Designing a minibinder against a Bacteroidota TonB family protein

A methionine on one of the target's helices stood out at this site, with the starting binder's first and third helices both resting against it. The target was a TonB family protein from Bacteroidota, and the binder had 66 residues. All structures were computed rather than measured, as was every judgment that a swap strengthened, weakened or preserved binding.

Target: MYLKKILMGLILGLGISLIANQAKAQETVQKQVEEMPVPPGGMEGFTKYMIENLKYPAAAKEANIQGMVMVTFVVRADGSVDTIEVLRGIGGGCDEEAVRVVAESGKWTPGKNGGKAVATQMTLPIQFKI

Starting binder: SVIERVYQYLMLGFNLQNPNFLDEGDKEAKREFLDEAIEELLESDEPEAHIFADFLEDFKEWLAQQ

That methionine was target M43. Binder helix 1 also ran along the target loop around M36, while helix 3 reached M68, M70 and P125 on the target's strands. Each candidate was compared with the reference, the best design up to that point.

1. The first candidate combined L12→K in helix 1 with Q17→L in the following loop. Both old residues touched target M36, and Q17 also hydrogen-bonded to the backbone of target K31. The pair was computed to be neutral, so the reference stayed. K12 added a hydrogen bond to the target's E34 backbone, while L17 gave up the K31 bond and packed against target T120, Q121 and M122. Gains and losses may have cancelled.

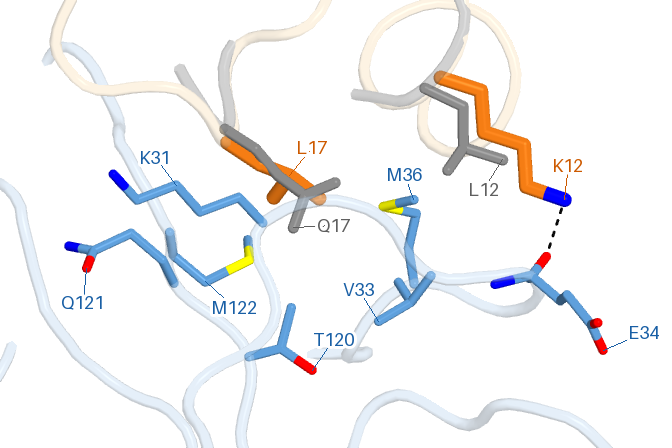
Q17→L and L12→K near target K31, E34, M36 and M122, with old side chains in gray, new ones in orange and target residues in blue. Throughout, dashed lines are the polar contacts of just the one model drawn; the text follows the consensus of the predictions, so the two can differ.

2. Next came Y7→V and L22→Q. Y7 had lain on target M43 and hydrogen-bonded to the P37 backbone, and L22 had leaned on target R88. This combination was computed to be unfavorable. No reliable pose emerged. Valine lacks tyrosine's reach and hydrogen-bond donor, a plausible cause, although L22→Q may have contributed.

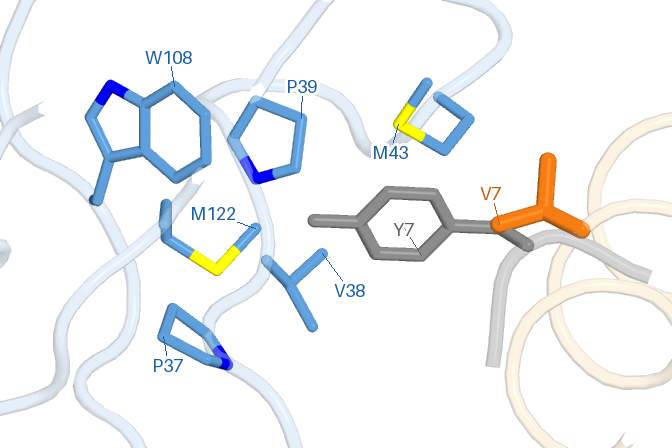
Y7→V beside target P37, P39 and M43.

3. S1→A changed a terminal residue that grazed target E44, and F59→I replaced a helix 3 ring seated on target M68 and P125. The computed effect was strongly unfavorable. The binder could not be placed with confidence. Losing the ring seemed the likelier cause, since a shorter, branched side chain would cover that patch poorly.

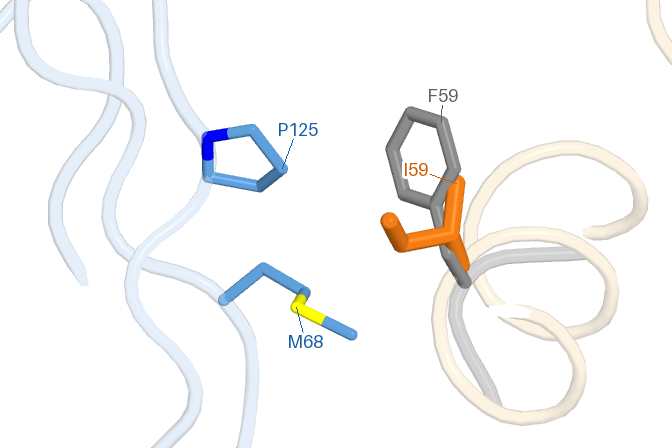
F59→I laid onto the earlier pose, with target M68 and P125.

4. Q8→N was paired with D58→S. Q8 had packed on target M36 and hydrogen-bonded to its backbone, while D58 bonded to target Q127 and formed a salt bridge with K129. Together they were computed to be unfavorable. N8 scarcely reached M36, and S58 kept the Q127 bond without the salt bridge. Lost reach, lost charge or both could have been responsible.

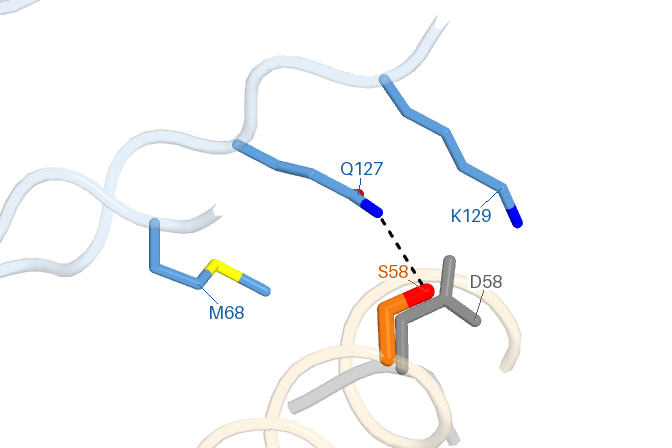
D58→S near target M68, Q127 and K129.

5. F55→L, on its own, replaced a helix 3 ring spanning target M68, P125 and Q127. The swap was computed to be unfavorable. Leucine held only Q127, suggesting that hydrophobicity was not enough without the breadth of a ring.

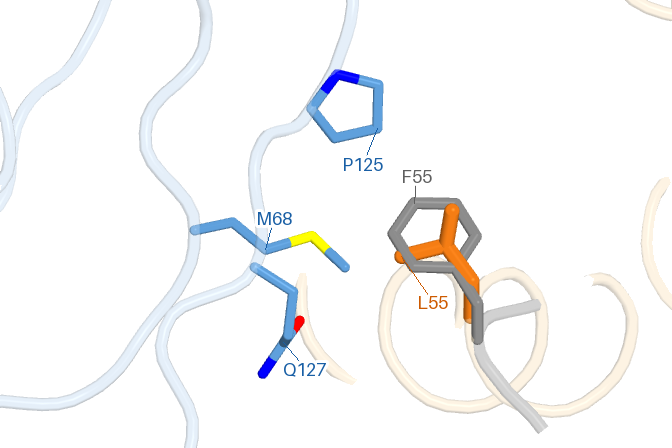
F55→L against target M68, P125 and Q127.

6. I3→F altered a helix 1 residue lying on target M43 and E44, and D58→A removed the carboxylate that engaged target Q127 and K129. The candidate was computed to be unfavorable. F3 found no new partners, and A58 lost both polar interactions. The missing carboxylate was a reasonable suspect, though it was never tested alone.

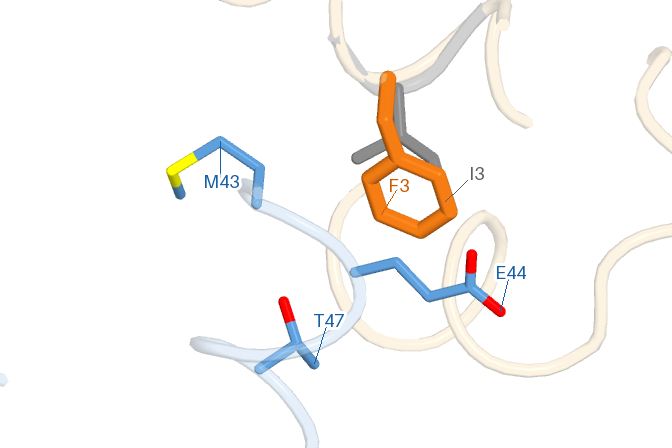
I3→F near target M43, E44 and T47, with the old binder laid onto the new pose.

7. L12→K returned, this time with K30→L in helix 2. L12 had packed on target M36, whereas binder K30 had no stable contact with the target. The pair was computed to be favorable and became the reference. The pose shifted, and binder Q17 lost its hold on the target. K12 kept M36 and hydrogen-bonded to the target's E34 backbone, as suits a long nonpolar stem with a polar tip. L30 made no lasting contact, but the credit could not be divided between the swaps.

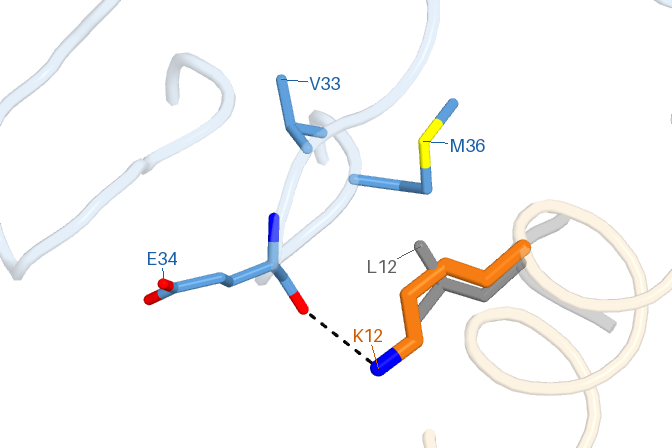
L12→K beside target V33, E34 and M36.

8. F59→E put a carboxylate where the ring had covered target M68 and P125. Computation rated it strongly unfavorable. Again there was no trustworthy pose. Burying a charge here would be costly, and the similar outcome with isoleucine suggested a need for the ring itself.

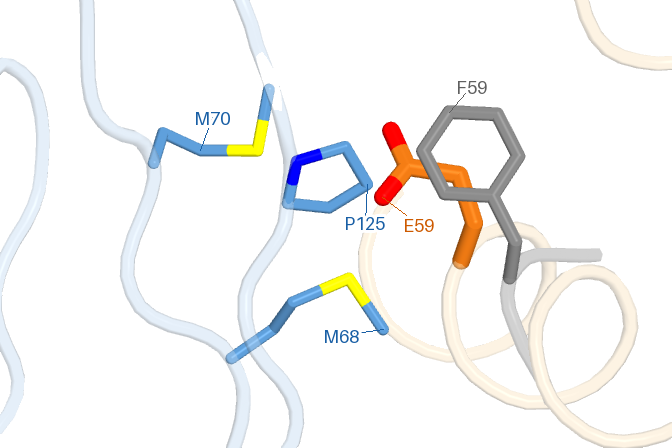
F59→E with target M68, M70 and P125.

9. Two helix 3 swaps followed, E48→V and F55→M. Binder E48 had rested on target E44, and F55 on target M68, P125 and Q127. The result was computed to be unfavorable. V48 only brushed E44, and M55 only brushed M68. Like leucine, methionine apparently failed to replace the ring, although the valine may have shared the cost.

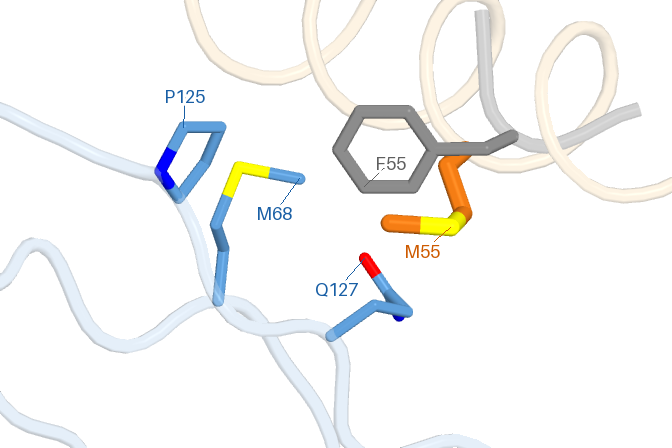
F55→M near target M68, P125 and Q127.

10. Q17→L was now tried alone, at a loop position that no longer touched the target consistently. It was computed to be favorable and was carried forward. L17 made no stable contact either, but the pose moved. Binder K12 gained a backbone hydrogen bond to target Q32, and binder P19 settled on target L87 and bonded to R88 through backbone. The benefit was probably indirect and dependent on context, given the neutral first candidate.

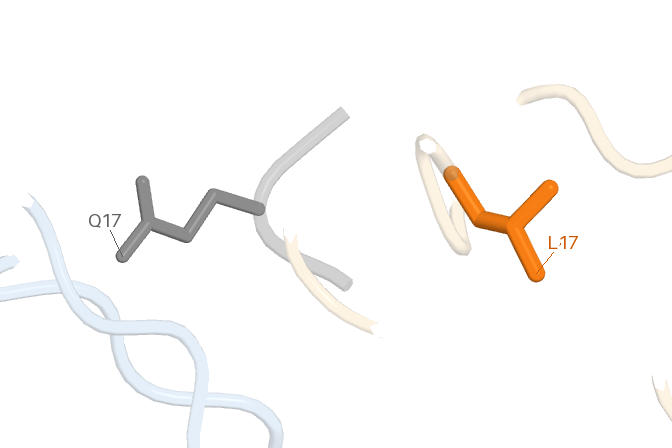
Q17→L with the old binder laid onto the new pose and no target residue close enough to draw.

11. K12→F replaced the lysine that packed on target M36 and hydrogen-bonded to Q32 and E34. This was computed to be unfavorable. F12 lay against target I11 and Q32 without those bonds, and binder F14 and N15 lost contacts with target T123. The target loop's exposed backbone seemed to prefer a polar partner.

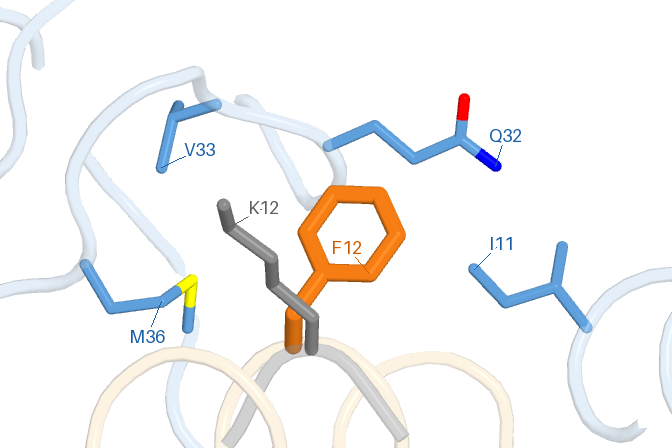
K12→F near target I11, Q32 and M36, with the old binder laid onto the new pose.

12. W62→L exchanged the helix 3 indole that covered target M68 and M70. The swap was computed to be strongly unfavorable. Leucine touched target G67, M68 and Q127 but not M70, and binder F55 slipped off target P125. The broad indole had probably helped seat the whole helix.

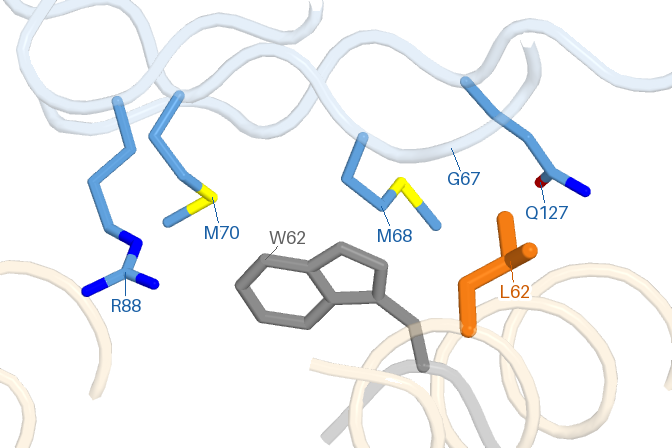
W62→L among target G67, M68, M70 and Q127.

13. Y7→W came with L63→I. Y7 had packed on target P37, V38, P39 and M43 and bonded to the P37 backbone, while L63 had no regular partner on the target. The computed change was favorable, and both swaps entered the reference. W7 preserved the hydrogen bond, stayed on P39 and M43, and reached target W108. I63 remained out of steady contact. A larger ring that still donates a hydrogen bond was the likelier explanation, though it was not isolated.

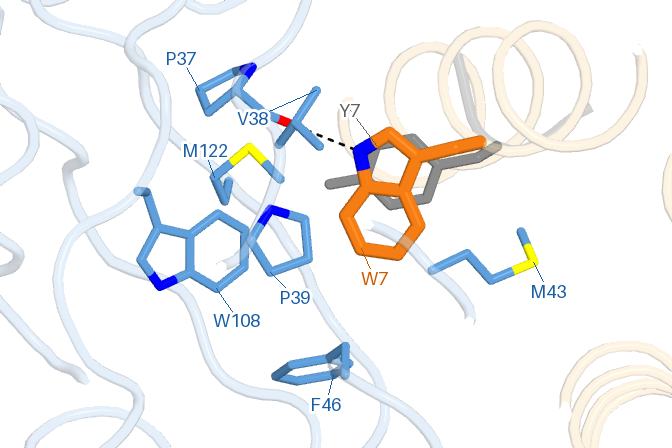
Y7→W among target P37, P39, M43 and W108.

14. E46→D shortened a binder loop residue that only skimmed target E44. It was computed to be unfavorable. D46 made no persistent contact, and the contacts offered no clear explanation.

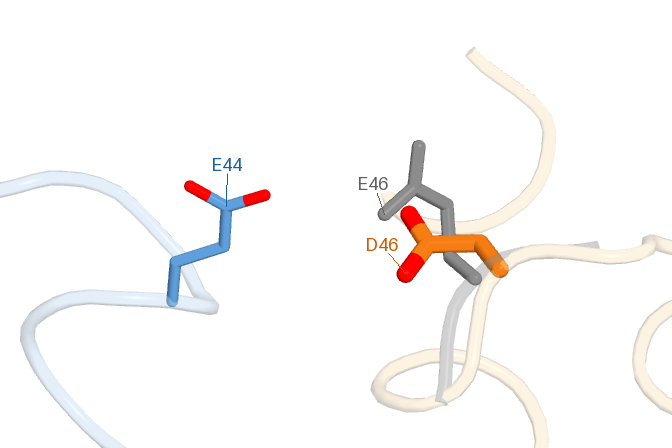
E46→D near target E44, with the old binder laid onto the new pose.

15. N15→H was combined with F52→Y. N15, in helix 1, had hydrogen-bonded to target K31, Q121 and T123, and F52, in helix 3, had packed on target M43. This candidate was computed to be strongly unfavorable. H15 retained only K31, while Y52 gained hydrogen bonds to target T47 and the M43 backbone. The loss of the compact amide's network probably outweighed those gains, though a cost from the tyrosine could not be excluded.

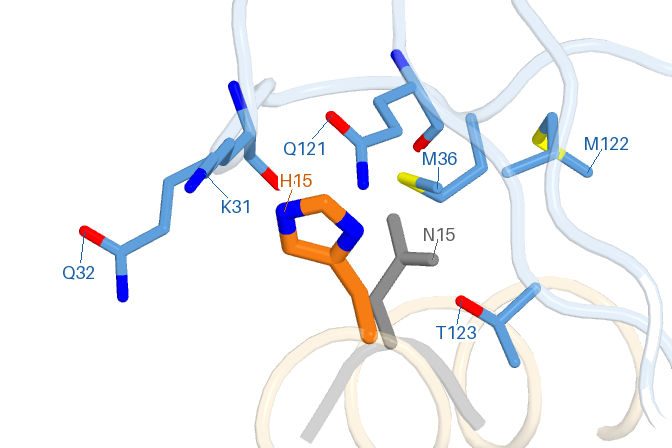
N15→H near target K31, Q121 and T123.

16. M11→F changed a helix 1 residue nestled among target M36, M122 and L124, and E46→R reversed the charge beside target E44. The pair was computed to be unfavorable. F11 added target P125 and R46 formed a salt bridge with E44, but binder K12, F14 and N15 lost contacts with target Q32, P125 and T123, respectively. The rigid ring may have displaced its neighbors, though neither swap was tested separately.

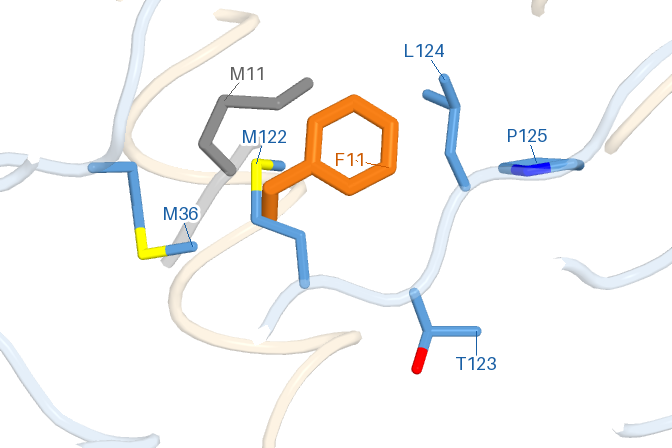
M11→F among target M36, M122, L124 and P125, with the old binder laid onto the new pose.

The best design was candidate 13, carrying Y7→W, L12→K, Q17→L, K30→L and L63→I. It was computed to be far more favorable than the start, with a confidently predicted interface in which L17 now touched target M70.

Final binder: SVIERVWQYLMKGFNLLNPNFLDEGDKEALREFLDEAIEELLESDEPEAHIFADFLEDFKEWIAQQ

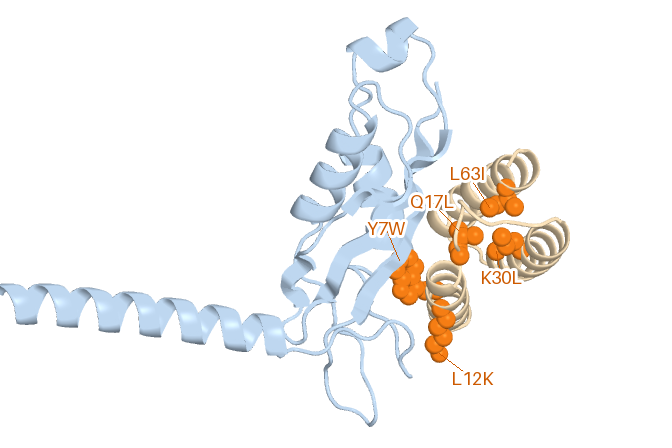
The final complex, with the target in pale blue, the binder in pale orange and side chains that differ from the start as orange spheres.

The predictions favored broad aromatic side chains at binder positions 55, 59 and 62, covering target M68, M70 and P125, and tryptophan at 7, against target P39, M43 and W108. Along the target's exposed backbone they favored polar partners of suitable length: glutamine at 8, lysine at 12 and asparagine at 15. Leucine was preferred at 17 in the shifted pose. With less certainty, they supported a flexible methionine at 11 and aspartate at 58, facing target Q127 and K129. They argued against shrinking the aromatics, placing a charge at 59, shortening E46, or trading the hydrogen bonds of helix 1 for bulk.